Biochemist: The target is a FlgN family protein from Syntrophothermus, possibly just one domain of it.

Target sequence: MSVLEEVVEKLRREKDIFSEMLQIADRQLQLARGAEDESWLDEFLRLLELRQGLMQEVDQLTKEVEAVRARPGSYEETGEVREKYRTLVDEIKGLIAQIQAKDTTCQEIMQARLKGLEEKLGEVRTSRKANQAYRLPPGTNPAWFIDKKR

Starting minibinder: MDEDEEQGSFRHLIKVIIDLFFQQTLMRLPANDDDDLGSWRRRRQRSKRRFERMLEELLEEIDEEEDPDEAFDAAERIIRRMRREADDD

Structure prediction before any mutation:
């Protein structure tokens, strides 16, 4: 008698969890956009761990929905329940798409910063190689410094 | 900021980028062939097991690599491989 209500209630809980994840993803995007130092990475990672915990809760709820729907006699769905189920799934899919869009923007920002750091570190290494070659013993051909394969 | 701090930030950022990409990939909706959250959960669980093994090996490679260019290249390989395998699902 509450089988159908049980399924709808669990899906509403899933929707609420995805709404919370969207808020977290938005916070992560704000961190990436406003990053002036490296302290934001620890908070970003903490938020990712929080999202993993929320996804575990979603997976458990989905398992419970499947178990409820597999019970004998639970397959008799009214058109009203079928519509409520579909509406909640569509809302959840919409939330997931919004989370994905924010994550994609975060990726773009973070990968650009990574490329910048890689280039900066490469310049330091190039300067060290140039300084090291310049200080090599006299038996070293100075032309070695210029574009030799090594 | 000295080179040790910049190297630490660089490696920290790599790991955060990879972790986010891992979560994105697992959350990815399937091609629109059903509305079944159970099927989506099962696909996620399969991909998670496959990718966790791959990720563990490759993150160790990044940790062992002293050259930032090689660490960057390793991170790009992980991202491309996960993207490719996710597209195959």
């Amino acid at each position: 008698m509450s089988v159908l209500e049980e399924v709808v209630e669990k899906l509403r809980r899933e929707k609420d969890i995805f709404s919370e994840m969207l808020q977290i993803a938005d916070r992560q995007l704000q961190l990436a956009r406003g990053a002036e130092d490296e302290s934001w990475l620890d908070e970003f990672l903490r938020l990712l761990e929080l999202r993993q915990g929320l996804m575990q809760e979603v997976d458990q709820l989905t398992k419970e929905v499947e178990a409820v729907r597999a019970r004998p006699g639970s397959y008799e769905e009214t058109g009203e329940v079928r519509e409520k189920y579909r509406t909640l799934v569509d809302e959840i899919k919409g939330l997931i798409a919004q989370i994905q869009a924010k994550d994609t923007t975060c990726q773009e920002i973070m990968q650009a910063r990574l490329k910048g750091l890689e280039e900066k570190l490469g310049e330091v290494r190039t300067s060290r190689k140039a300084n090291q070659a310049y200080r090599l013993p006299p038996g070293t051909n100075p032309a070695w410094f210029i574009d030799k394969k090594r | 900021m000295d080179e040790d701090e910049e190297q630490g930030s660089f490696r920290h950022l790599i790991k955060v980028i990879i972790d986010l990409f891992f979560q994105q990939t697992l959350m990815r909706l399937p091609a629109n062939d059903d509305d079944d959250l159970g099927s989506w959960r099962r696909r996620r669980q399969r991909s998670k097991r496959r990718f966790e093994r791959m990720l563990e090996e490759l993150l160790e490679e990044i940790d062992e690599e002293e050259d930032p260019d090689e660490a960057f290249d390793a991170a790009e390989r992980i991202i491309r491989r996960m993207r490719r395998e996710a597209d195959d699902d």

Where does the binder sit?

Structural biologist: Along a helical surface running from the target's L41 and L114, past Q107, to I96 and the acidic D59 and E66. The binder's first helix makes most of the contact, flanked by its second and third. The structures are predicted, and every verdict on binding is computed from them rather than measured.

Biochemist: Does mutating the binder with Q7->R/D35->S strengthen its hold on the target?

Structural biologist: No, predicted binding stays roughly where it was, so the starting design stands. R7 largely loses contact with target L121. In a loop, S35 gives up a salt bridge to target K93 but relieves a like-charge pairing with D90, effects that may cancel.

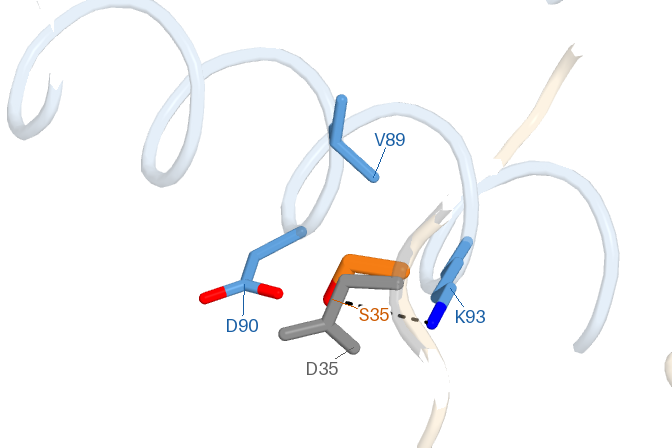
D35->S is shown with the old side chain gray, the new one orange, and target V89, D90 and K93 blue. Throughout, dashed lines are the polar contacts of just the one model drawn; the text counts only contacts that most of the models share.

Biochemist: Would you expect L13->V/L20->Y to help the binder engage?

Structural biologist: No, it should hinder engagement severely. On the first helix, L13 nestles among target W40, L41, M110, R113 and L114, whereas valine reaches only L41. Y20 adds hydrogen bonding to target D103, but the binder shifts. Lost packing and added bulk could both contribute.

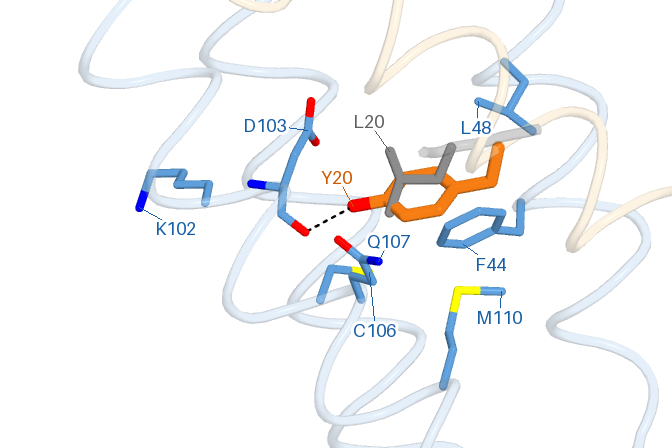
L20->Y is shown among target F44, L48, D103, Q107 and M110.

Biochemist: Would S9->E/D69->S hurt how the binder sticks?

Structural biologist: No, it should help, actually, and this becomes the best design so far. Binder position 9 trades contact with target E38 for a salt bridge to R113 and packing against L117. On the third helix, S69 removes a negative charge beside target E118. Either charge change could explain the gain.

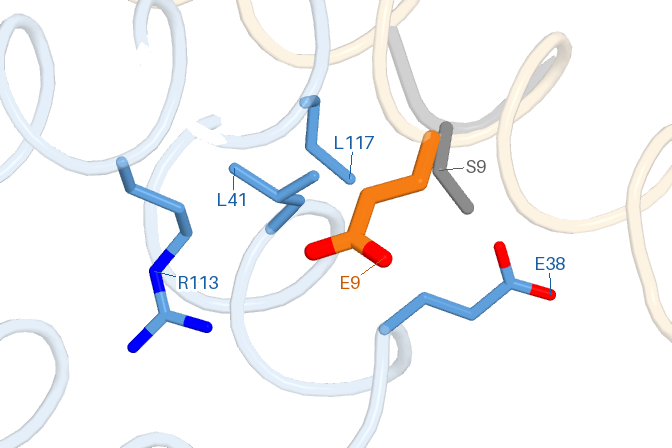
S9->E is shown with target E38, R113 and L117.

Biochemist: Determine whether binding rises after adding E6->L/A31->K.

Structural biologist: No, it stays flat in the prediction, and neither is kept. L6 exchanges a salt bridge to target K120 for nonpolar contact with K120 and L121, perhaps an even trade. Loop position 31 has no settled partner before or after.

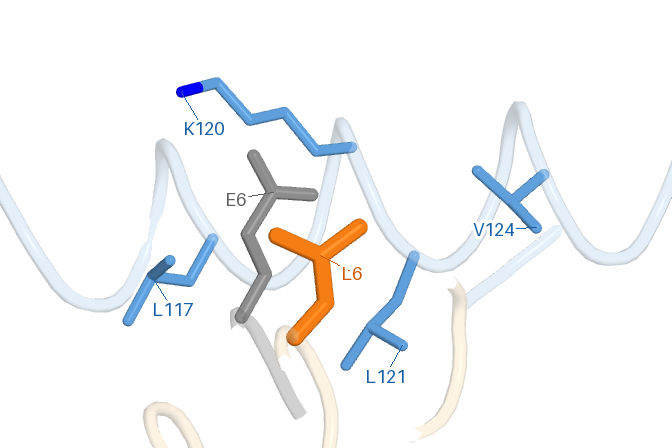
E6->L is shown beside target L117, K120 and L121.

Biochemist: Does F10->M/A31->K strengthen the hold?

Structural biologist: No, modelled binding is about the same, so the pair is dropped. M10 meets target L114, L117, E118 and L121 just as phenylalanine does, suggesting that a flexible hydrophobic chain can cover this patch. The binder's K31 again finds no steady contact.

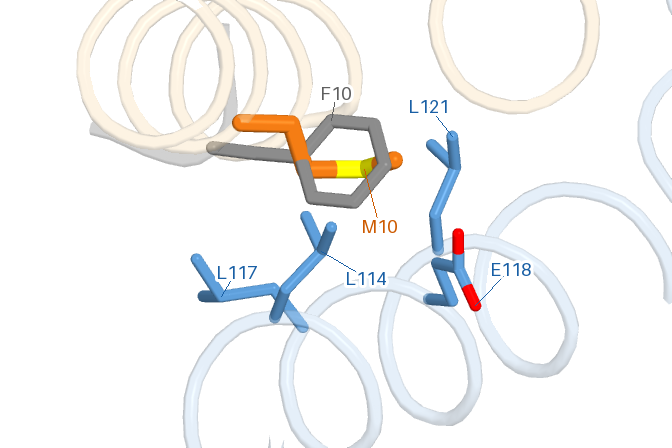
F10->M is shown against target L114, L117, E118 and L121.

Biochemist: Would you expect I17->A/Q23->D/L37->P/S69->E to help engagement?

Structural biologist: No, predicted engagement seems unaffected, and nothing carries forward. A17 loses target Q111 and L114, D23 hydrogen-bonds to target Q52 instead of the L48 backbone, and P37 settles against target V89. E69 restores the like charge near target E118 but pairs with R135. Gains and losses may balance.

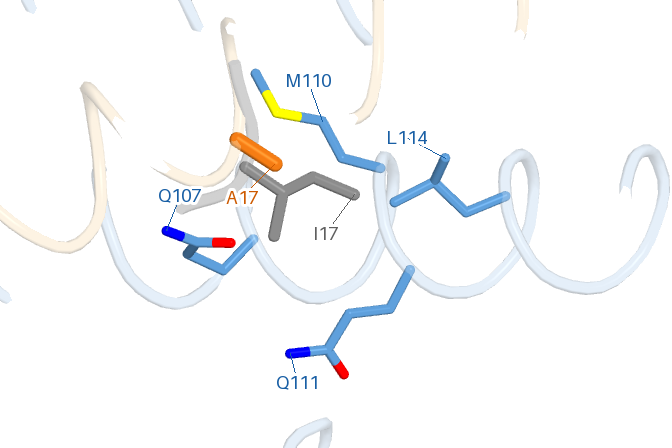
I17->A is shown with target Q107, M110, Q111 and L114.

Biochemist: Would E6->L/F22->L/R42->F/Q45->E hurt how it sticks?

Structural biologist: Yes, it's predicted to hurt. On the second helix, F42 forfeits a salt bridge to target E66, while E45 replaces a hydrogen bond to target D59 with a like charge. These seem the likelier causes, since L6 is tolerated in an earlier step and binder F22 only grazes the target.

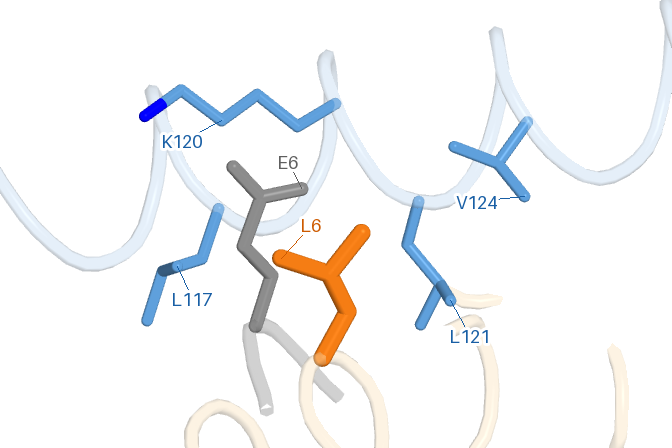
E6->L is shown near target K120, L121 and V124.

Biochemist: Determine whether binding rises after E6->L/F10->L/H12->R/M27->L.

Structural biologist: No, computed binding stays flat, leaving the best design so far unchanged. L10 loses target L121, and L27 keeps target M55 but lets go of I96 and I99. Possibly in compensation, R12 forms a salt bridge with target D42, and L6 reaches target L121 and V124.

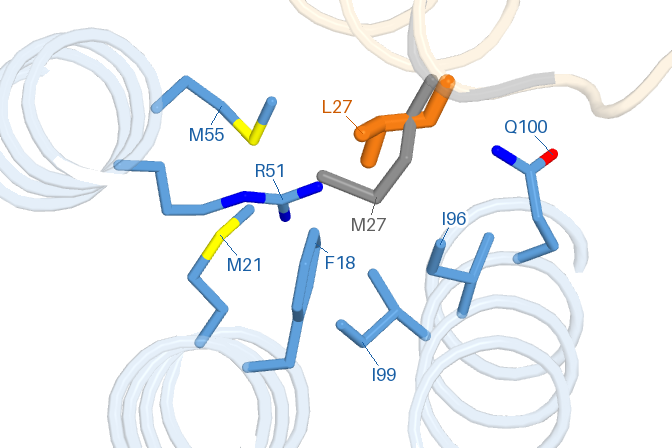
M27->L is shown with target M55, I96 and I99.

Biochemist: Does E6->L/V16->L/P30->I/A31->K strengthen the hold?

Structural biologist: Yes, it strengthens predicted binding, and all four join the best design so far. The longer L16 keeps target L41 and F44 and adds L45. In the loop, previously unengaged positions take hold: I30 lies against target K93 and I96, and K31 makes a backbone hydrogen bond to that same lysine. Since E6->L/A31->K alone changes little, L16, I30 or both probably matter.

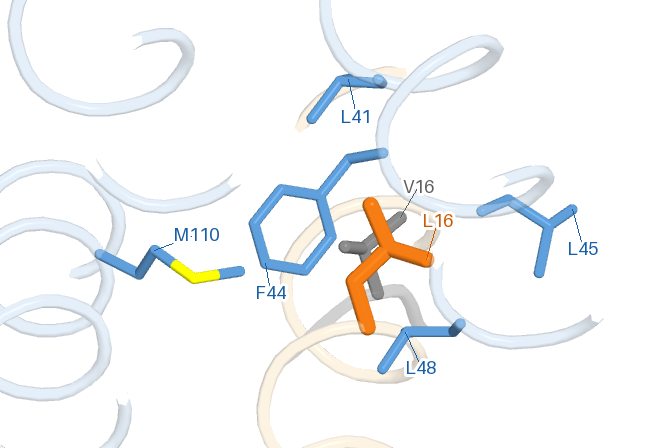
V16->L is shown among target L41, F44 and L45.

Biochemist: From there, would you expect D35->G/K48->R to help engagement?

Structural biologist: No, it should hinder engagement greatly. Neither binder position does more than brush the target, before or after, so direct contacts don't explain the size of the drop. Glycine may loosen the loop, where binder N32 loses its backbone hydrogen bond to target K93.

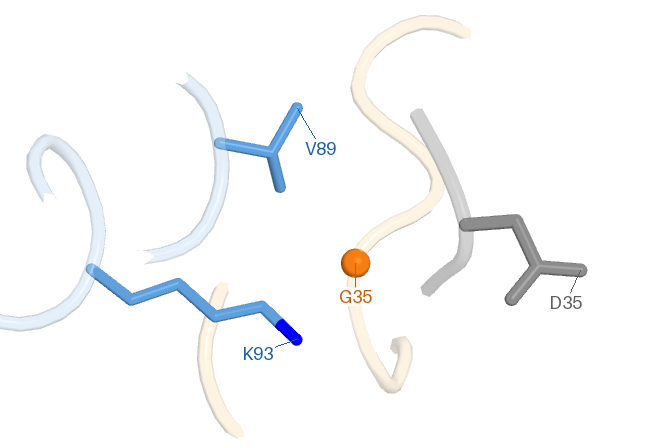
D35->G is shown near target V89 and K93.

Biochemist: Would G8->R/F72->L hurt how it sticks?

Structural biologist: No, the prediction shows no real effect, and neither is kept. Binder position 8 stays out of steady contact. On the third helix, L72 loses target K115 but retains L114 and E118, which apparently suffices.

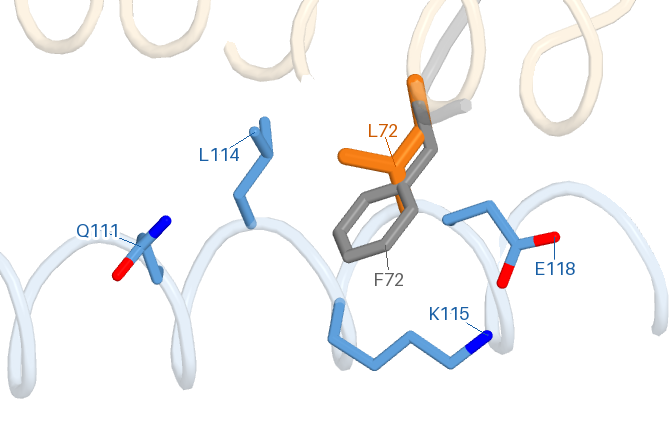
F72->L is shown beside target L114, K115 and E118.

Biochemist: Determine whether binding rises after H12->R/R41->L.

Structural biologist: No, it is predicted to fall. The binder's new L41 still lies along target D59, T62 and K63, but cannot keep arginine's salt bridge to target E66. R12 again pairs with target D42, which seems insufficient to make up for it.

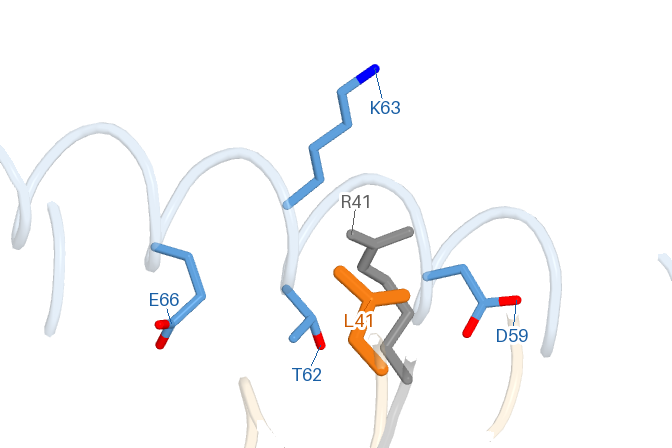
R41->L is shown with target D59, T62, K63 and E66.

Biochemist: Does Q23->W/L37->Y strengthen the hold?

Structural biologist: No, modelled binding gets weaker. W23 spreads over target L48, R51, Q52 and M55 but loses the hydrogen bond to the L48 backbone. Y37 leaves target I92 for L11, E14 and T62. Binder D19 and L20 both lose target L48, so the large rings may disturb existing packing.

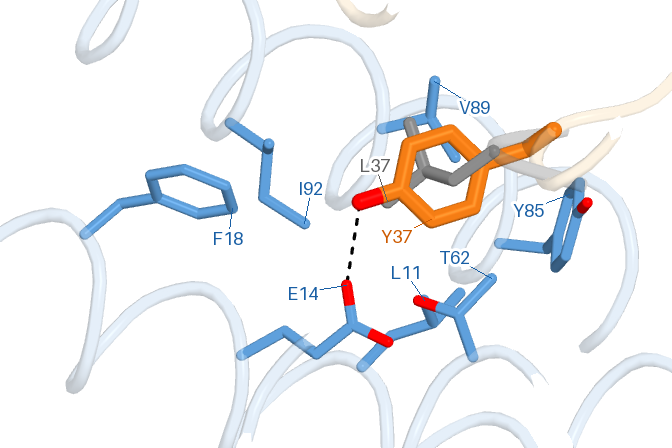
L37->Y is shown among target L11, E14, T62 and I92.

Biochemist: Would you expect E5->Y/I17->Y/R44->I/Q45->N to help engagement?

Structural biologist: No, it should hinder it. Y5 gains a hydrogen bond to target E38, and Y17 adds target Q107 to its packing. But I44 loses the salt bridge to target D59, and the shorter N45 loses its hydrogen bond there. Abandoning that acid is a plausible cause.

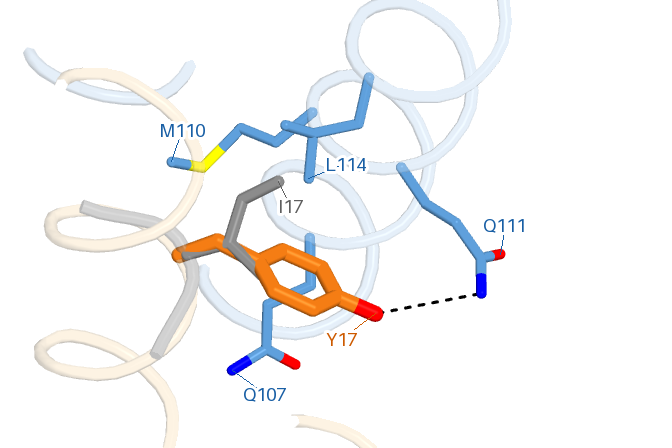
I17->Y is shown against target Q107, M110, Q111 and L114.

Biochemist: Would L13->I/D35->G/L37->S/F72->L hurt how it sticks?

Structural biologist: Yes, it's predicted to hurt badly. I13 retains leucine's partners and adds target L41, while L72 loses target K115, as tolerated earlier. S37 loses target I92, and the loop's I30 and N32 let go of target K93. Both steps containing G35 fare very poorly, which casts suspicion on it, though neither isolates it.

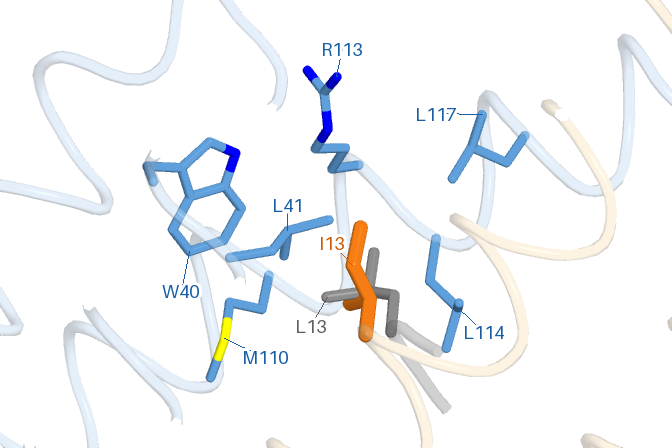
L13->I is shown among target W40, L41, M110, R113 and L114.

Biochemist: Determine whether binding rises after F10->L/F21->L.

Structural biologist: No, computed binding falls. L10 again misses target L121, while L21 makes firmer contact with target Q107. Because L10 is tolerated in an earlier combination, the cost may depend on its surroundings or come from L21.

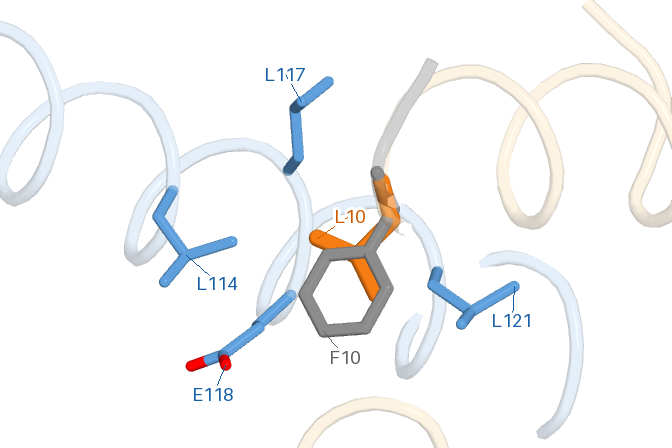
F10->L is shown beside target L114, L117, E118 and L121.

Biochemist: Which design comes out best overall?

Structural biologist: The one carrying E6->L/S9->E/V16->L/P30->I/A31->K/D69->S, which is predicted to bind better than the start, with a confidently modelled interface.

Final sequence: MDEDELQGEFRHLIKLIIDLFFQQTLMRLIKNDDDDLGSWRRRRQRSKRRFERMLEELLEEIDEEEDPSEAFDAAERIIRRMRREADDD

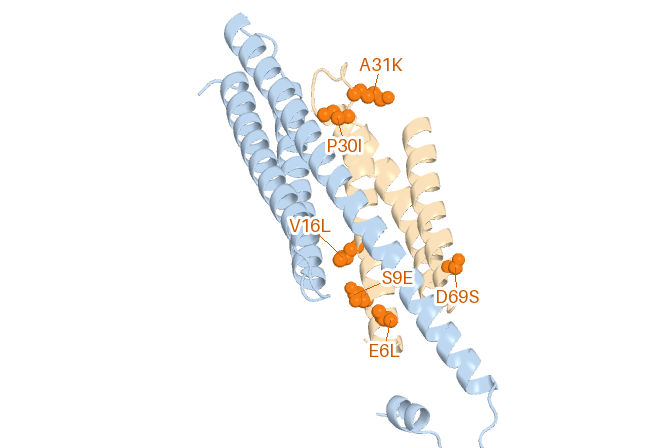
The whole final complex is shown with the target pale blue, the binder pale orange and the mutated side chains as orange spheres.

Biochemist: So what does this target want from a binder?

Structural biologist: The predictions favor a hydrophobic face on the first helix: binder F10, L13 and I17 around target L114, L16 against target L41, F44 and L45, and L20 against target L48. Binder Q23 and Q24 supply hydrogen bonds, and binder M27, I30 and W40 cover target I96. Methionine at binder position 10 and leucine at 72 appear tolerated.

They also favor arginines at binder positions 41, 42 and 44 and glutamine at 45, facing target D59 and E66. Glutamate at 9 and serine at 69 help as a pair, although the bridge from E9 to target R113 is absent from the final model. Judging from combined mutations, avoid glycine at binder position 35, valine at 13 with tyrosine at 20, large rings at 23 and 37, and stripping the second helix of its partners for the target's acids.